Nanobody variants against the anti-sigma F factor antagonist

The target is the anti-sigma F factor antagonist from Sporomusaceae: MNISTSMKKGILVIRAEGDLDMHVSNQFRQTFDEALDSSGARSAVLNFQGITFVDSSGIGVILGRYKRITAQGGKMAVTNLEPQVQKLFELAGLSQIIHFFNNETEALEML

The starting nanobody, numbered sequentially along its chain, is: QVQLQESGGGLVQPGGSLRLSCAASGFTFSRYRLSWVRQAPGEGREWVSSISSSGGSTYYADSVKGRFTIARDNVKNTLYLLMDSLKSDDTAVYYCAKTFGYLLDRLPYTYWGQGTQVTVSS

A model of the two together, with the target as the first chain:
């Protein structure tokens, strides 16, 4: 899994590619948490344009990061989901708690 | 439109070998995990093997580990399954599969090929 981080308008932006599964959940957690700690951001945008596979472990790590963001009063959004990956996120119930946007610009404007 | 076409099945004696191929089109092949899944008569579909988009990671069901090898050619957009030491229990229709995840013990939103028959009999 390739993960990159940046800051835009005071919001942590994380871009990830590959499979979001049990083999990479710890890497994603560590990268997210380190970027959040070092940046001081309260809110995050997950750009998943490169994510092509997700399992229950991947859903769980997203939920854990959502709980962390909301505990500090922030908001979290996901962008650039492939249609079938978005349907998996909807089946898992993520659309009821996390905002989905088409792209980063839209998410940054609406957060 | 996603298209997956399996080939290379046939009748083989126990201990024999086969190589299955799956020609893919209608998507950017190199970006996706791909899998082999099989279905024996009267049974549900059983996951056999998966390979990461780059080919760097391979995964096998315990029932085939050490006997089957999954490979991919991202230039030719082709997935392979090399099957050695075949047993009668390996008799099934073998499907090439493109899936976006595994959730609730299901493979929702999975694209399947037509399948290729493998028959192992003495």
């Amino acid at each position: 899994m390739n993960i990159s981080t940046s800051m835009k308008k005071g919001i942590l932006v994380i871009r990830a590619e590959g499979d979001l599964d049990m083999h990479v959940s710890n890497q994603f957690r560590q990268t997210f948490d380190e970027a959040l700690d070092s940046s001081g951001a309260r809110s995050a945008v997950l750009n998943f344009q490169g994510i092509t596979f997700v399992d229950s472990s991947g859903i769980g790590v997203i939920l854990g990061r959502y709980k962390r963001i909301t505990a500090q009063g922030g908001k979290m959004a996901v962008t650039n989901l492939e249609p079938q990956v978005q349907k998996l996120f909807e089946l898992a119930g993520l659309s009821q708690i996390i905002h989905f946007f088409n792209n980063e610009t839209e998410a940054l404007e609406m957060l | 439109q996603v298209q997956l076409q399996e080939s290379g099945g046939g009748l083989v004696q126990p201990g024999g070998s086969l190589r299955l191929s799956c020609a893919a089109s209608g998507f950017t092949f190199s970006r996706y995990r791909l899998s082999w899944v099989r279905q024996a008569p009267g049974e549900g579909r059983e996951w056999v093997s998966s390979i990461s988009s780059s080919g760097g990671s391979t995964y096998y069901a315990d029932s085939v580990k050490g006997r089957f090898t999954i490979a991919r050619d991202n230039v030719k957009n082709t997935l392979y399954l090399l099957m050695d030491s075949l047993k009668s229990d390996d008799t099934a229709v073998y499907y090439c599969a493109k899936t976006f995840g595994y959730l609730l013990d299901r493979l929702p939103y999975t694209y399947w090929g037509q399948g290729t028959q493998v028959t192992v009999s003495s």

All structures and changes in binding described here come from computation, not from measurement.

Which direction does the predicted affinity move with R31P, in the binder's CDR1? Downward. Neither this design nor its parent, the starting nanobody, can be placed reliably on the target, so contacts cannot explain the drop. Proline removes a positive charge and restricts the backbone, and either could matter.

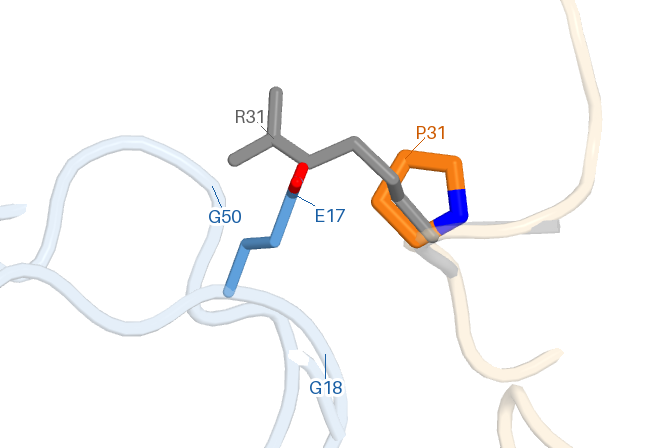
R31P near target E17, G18 and G50, with the old binder laid onto the new pose, the old side chain gray, the new one orange and target residues blue. Each close-up shows one of several predicted models, with close polar atoms joined by dashes; the text counts only contacts that most of the models share.

Would R31N/L104S be a stronger or a weaker candidate for binding? Weaker, the prediction suggests. The design loses the same CDR1 charge and trades a hydrophobic CDR3 side chain for a small polar one. Its placement is uncertain, and the two effects cannot be separated.

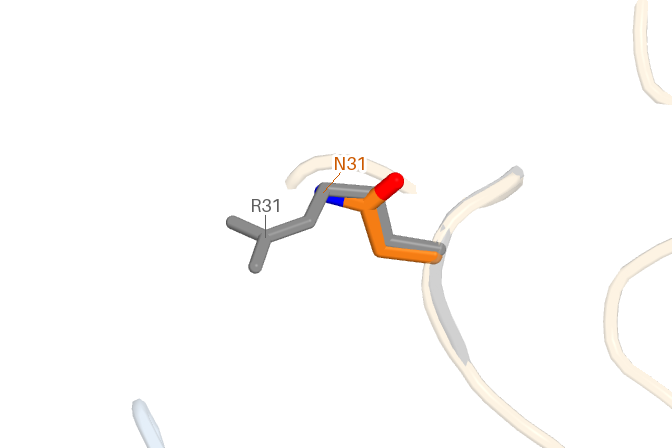
R31N, with the old binder laid onto the new pose and no target residue near enough to draw.

Does L103V, in CDR3, improve binding? No; predicted binding is about the same, and the parent stays. Valine is shorter than leucine but still hydrophobic, which may be why it is tolerated, though there are no dependable contacts to compare.

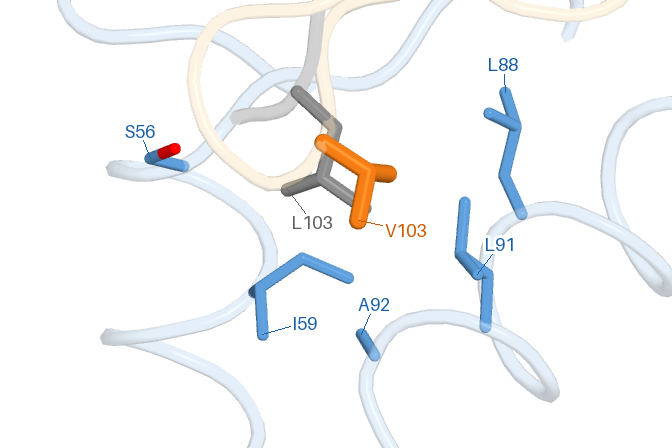
L103V with target S56, I59, L88, L91 and A92.

Which way does the computed affinity go with Y59M/Y109F? Downward. Both binder positions lose a hydroxyl group, and position 59 in CDR2 also loses the aromatic ring that position 109 in CDR3 keeps. Without a settled complex, the cause remains open.

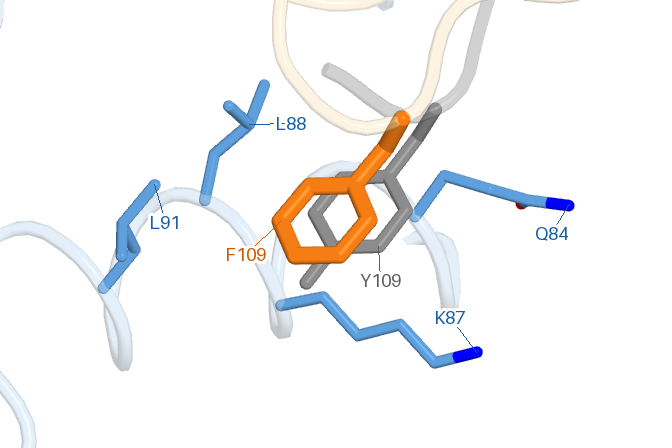
Y109F with target Q84, K87, L88 and L91.

Would R31D make a stronger or a weaker candidate? It is predicted to be weaker. Aspartate reverses the charge of this CDR1 residue, and the binding geometry is still unresolved. Proline and aspartate each do worse alone, which suggests that arginine's charge or reach is useful here.

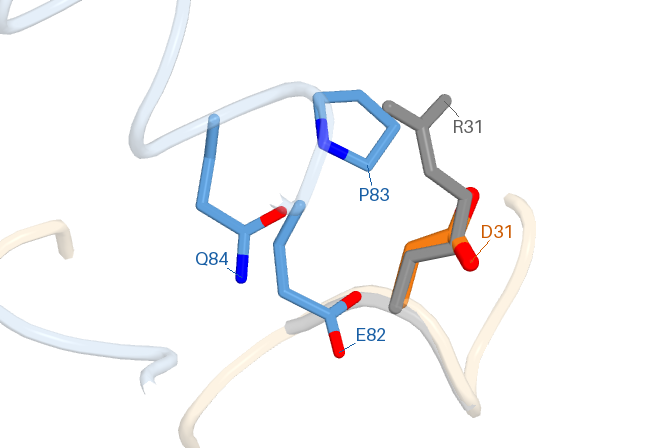
R31D near target E82, P83 and Q84, with the old binder laid onto the new pose.

Does G101A/Y109L represent an improvement? No, a predicted regression. In CDR3, alanine adds a methyl group where there was no side chain, and leucine replaces an aromatic ring. No reliable contacts show which substitution is responsible.

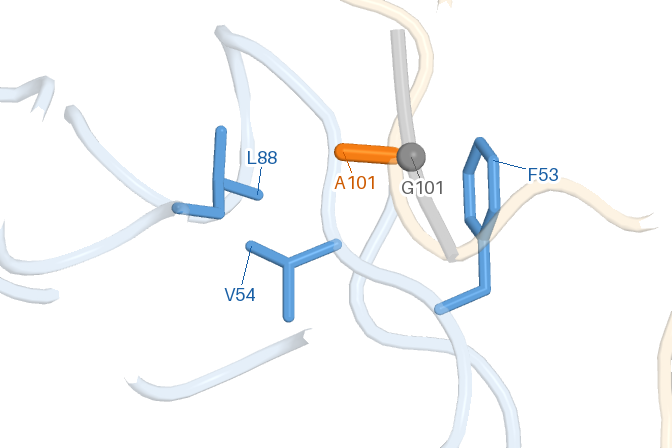
G101A with target F53, V54 and L88.

Where does the modelled affinity move with G101Y/P108I? Downward. This design puts a bulky ring in place of a flexible glycine and a branched hydrophobic residue in place of a rigid proline, both in CDR3. It finds no convincing position on the target, and neither substitution can be judged alone.

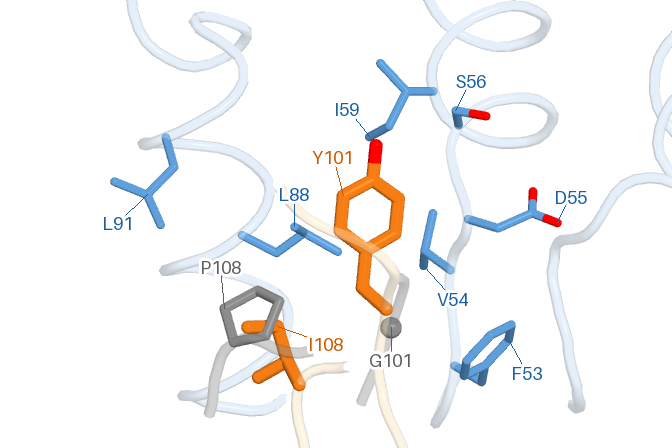
G101Y/P108I with target F53, V54, D55, S56, I59, L88 and L91.

Would P108L be a stronger or a weaker candidate? Far stronger, by prediction, and it becomes the parent. The nanobody now takes a well-defined position, with its L108 resting against L88 on a target helix. Leucine suits that hydrophobic neighbour, and removing proline may also let CDR3 adopt a better-fitting shape. The similar P108I might have been masked by G101Y, but that is only an inference.

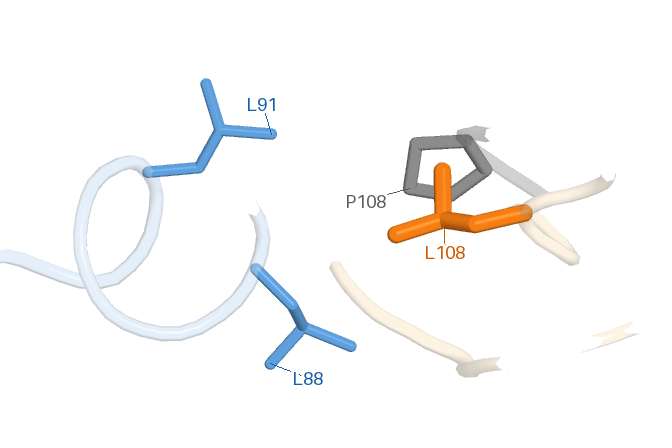
P108L with target L88 and L91.

Does G101P/Y111W improve on this parent? No, it is a large predicted regression. In the parent, binder G101 lightly brushes target F53, V54 and L88, while binder Y111 makes no lasting contact. With both replaced, the defined placement is lost. Proline is the likelier cause, since it constrains the backbone right at the target surface, although tryptophan may contribute.

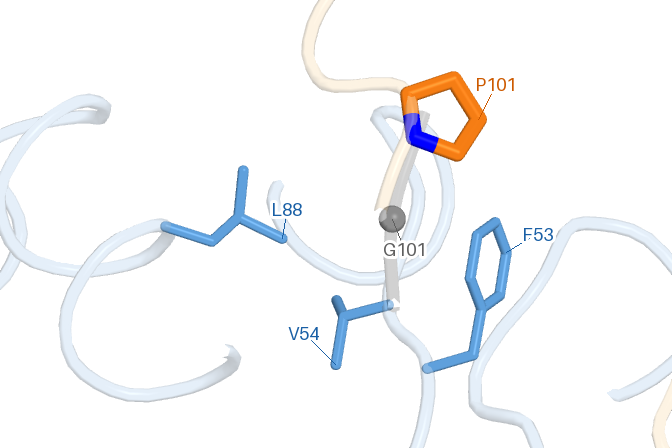
G101P with target F53, V54 and L88.

Which direction does the expected affinity take with S57T/D105G? Upward, and both substitutions are carried forward. In CDR2, S57 has no consistent partner, whereas the slightly larger threonine just reaches H23 in a target loop. Binder position 105 makes no stable contact as either residue, so any effect there may come through charge or CDR3 flexibility. The gain belongs to the pair.

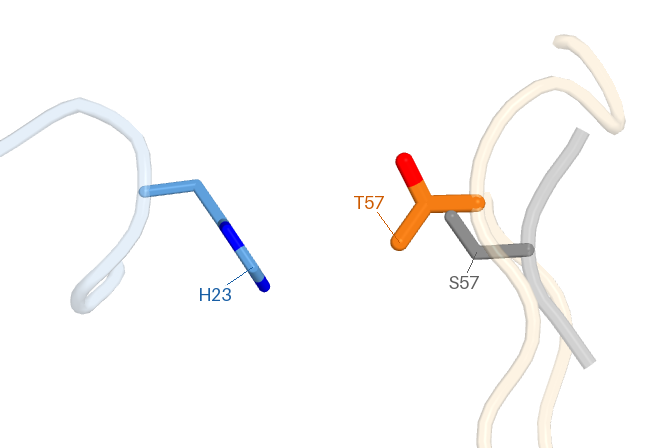
S57T with target H23.

Would T57Y/T110N be a stronger or a weaker candidate? Stronger, as modelled, and it is the next parent. Binder Y57 lies against target H23, which threonine only grazed, and an aromatic ring offers histidine a broad surface. Meanwhile, binder position 110 loosens its contact with target Q84, and binder L103 loses its packing against target S56. The tyrosine plausibly outweighs these losses, but no design isolates it.

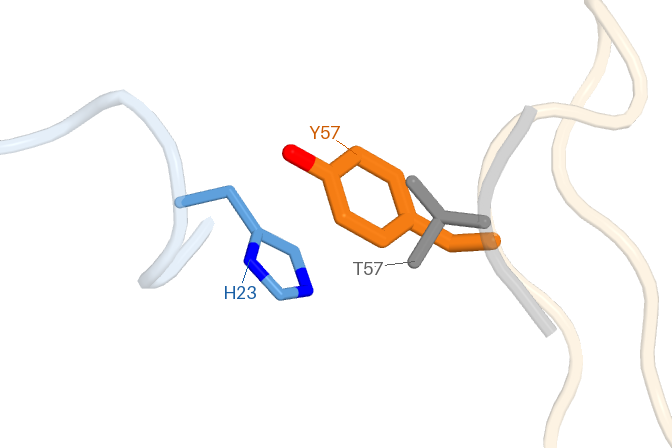
T57Y with target H23.

Does Y32L, in CDR1, improve binding? No, predicted binding falls sharply. Binder Y32 sits against target T52 and E82 and hydrogen-bonds to E82. Leucine has no hydroxyl for that bond and keeps only a glancing contact with T52. The interface also shifts: binder R31 and R33 gain packing against target G50 and D19 respectively, and binder S53 gains a backbone hydrogen bond to D19, while binder Y102 loses its backbone bond with target S56. The new contacts apparently do not compensate.

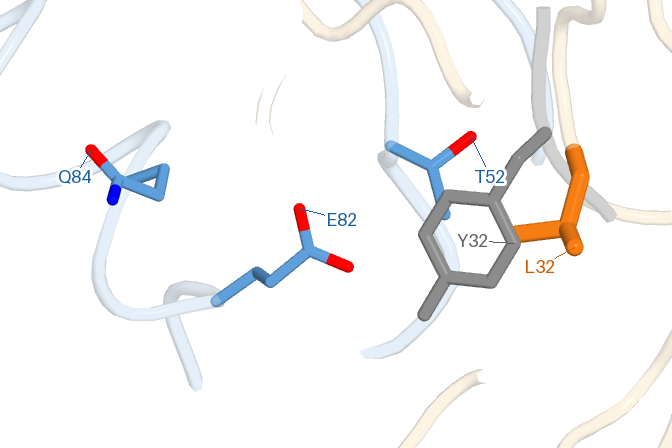
Y32L with target T52, E82 and Q84.

Which way does the predicted affinity move with N110G? Downward. Asparagine and glycine at this CDR3 position both only skim target Q84, so the contacts do not explain the difference. Glycine may leave the loop too flexible.

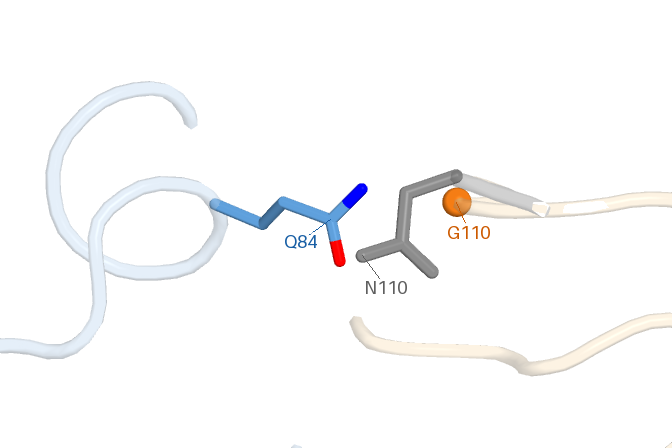
N110G with target Q84.

Would F100G/Y102R be a stronger or a weaker candidate? Much weaker, according to the prediction. The backbone hydrogen bonds survive, from binder position 100 to target V54 and from 102 to target V54 and S56. What disappears is side-chain packing: binder F100 against target Q84 and L88, and binder Y102 against target D55. Arginine does not take over that contact despite its complementary charge. Backbone pairing alone thus seems insufficient, though each ring's share is unknown.

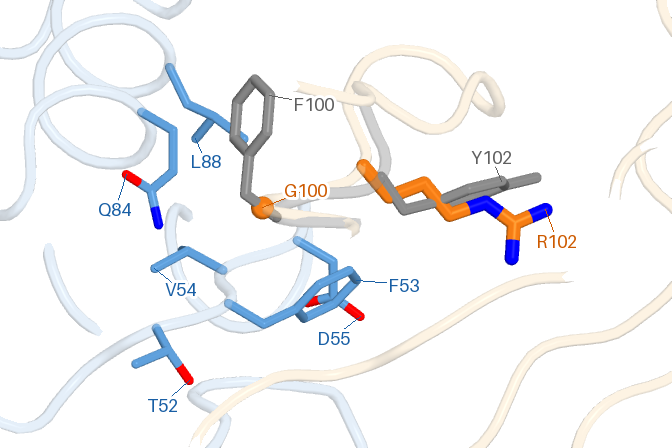
F100G/Y102R with target T52, F53, V54, D55, Q84 and L88.

Does G101T/Y102I represent an improvement? No, a large computed regression. In the parent, binder G101 lies close to target F53, V54 and L88, and binder Y102 pairs with the target backbone and leans on D55. The variant can no longer be placed with confidence. Adjacent side chains that branch near the backbone may crowd this close approach. Every design replacing G101 does worse, although each also carries another substitution.

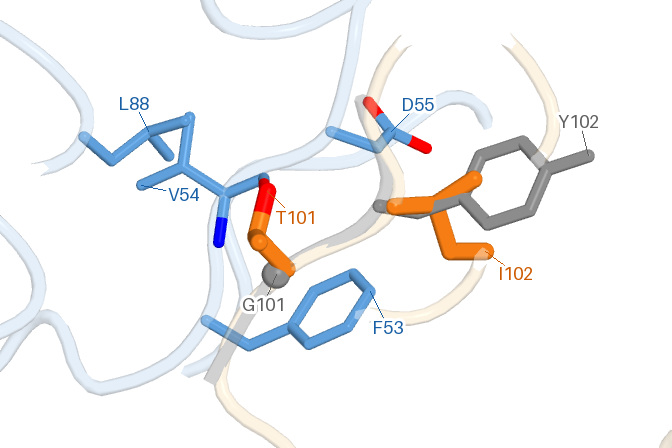
G101T/Y102I with target F53, V54, D55 and L88.

Which direction does the modelled affinity move with Y59S/L103G? Steeply downward. Binder Y59 hydrogen-bonds to target H23, which serine is presumably too short to reach. Binder L103 covers the helical target residues L91 and A92, and glycine has no side chain to do so. Binder F100 also loses its packing with target L88, and binder Y102 its backbone bond with target S56, so the damage from the pair appears to spread along CDR3.

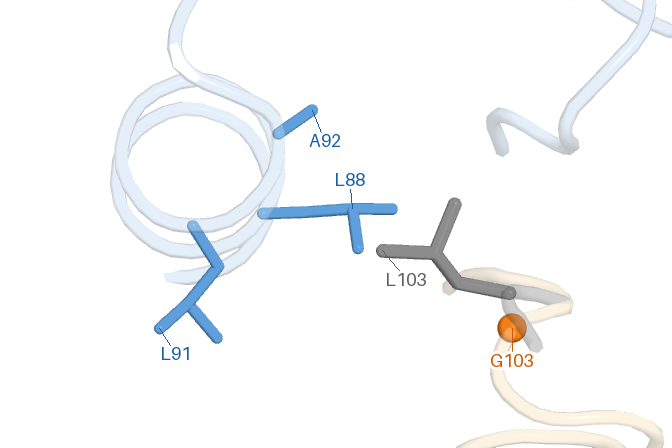
L103G with target L88, L91 and A92.

The best design overall is S57Y/D105G/P108L/T110N, predicted to bind far better than the start: QVQLQESGGGLVQPGGSLRLSCAASGFTFSRYRLSWVRQAPGEGREWVSSISSSGGYTYYADSVKGRFTIARDNVKNTLYLLMDSLKSDDTAVYYCAKTFGYLLGRLLYNYWGQGTQVTVSS

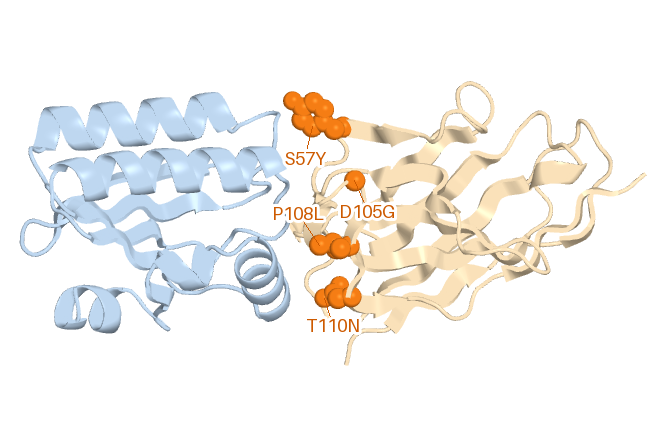
The whole final complex, with the target pale blue, the binder pale orange and side chains that differ from the start as orange spheres.

The predictions favor a binder whose CDR3 backbone, at positions 100 and 102, pairs with target V54 and S56, with aromatic side chains at both positions and glycine between them. Hydrophobic side chains surround this pairing: binder F100 and L108 meet target L88, binder L103 meets target L91 and A92, and binder L107 joins T99 against target F53. Leucine at 108 is the clearest single gain.

On the target's polar side, the predictions favor positive charges and tyrosines. In the final model, binder R31 forms a salt bridge with target E17 and a backbone hydrogen bond to T52, while binder R33 forms salt bridges with target D19 and D21 and rests against F53. Binder Y32 supplies a ring and a hydroxyl for target T52 and E82, and binder Y57 and Y59 engage target H23. The changes to avoid are losing the arginine at 31 or the tyrosine at 32, proline at 108 and glycine at 110. On the evidence of paired substitutions, the predictions also disfavor adding bulk or rigidity at 101 and stripping the large side chains from 59, 100 and 103 or the ring from 102.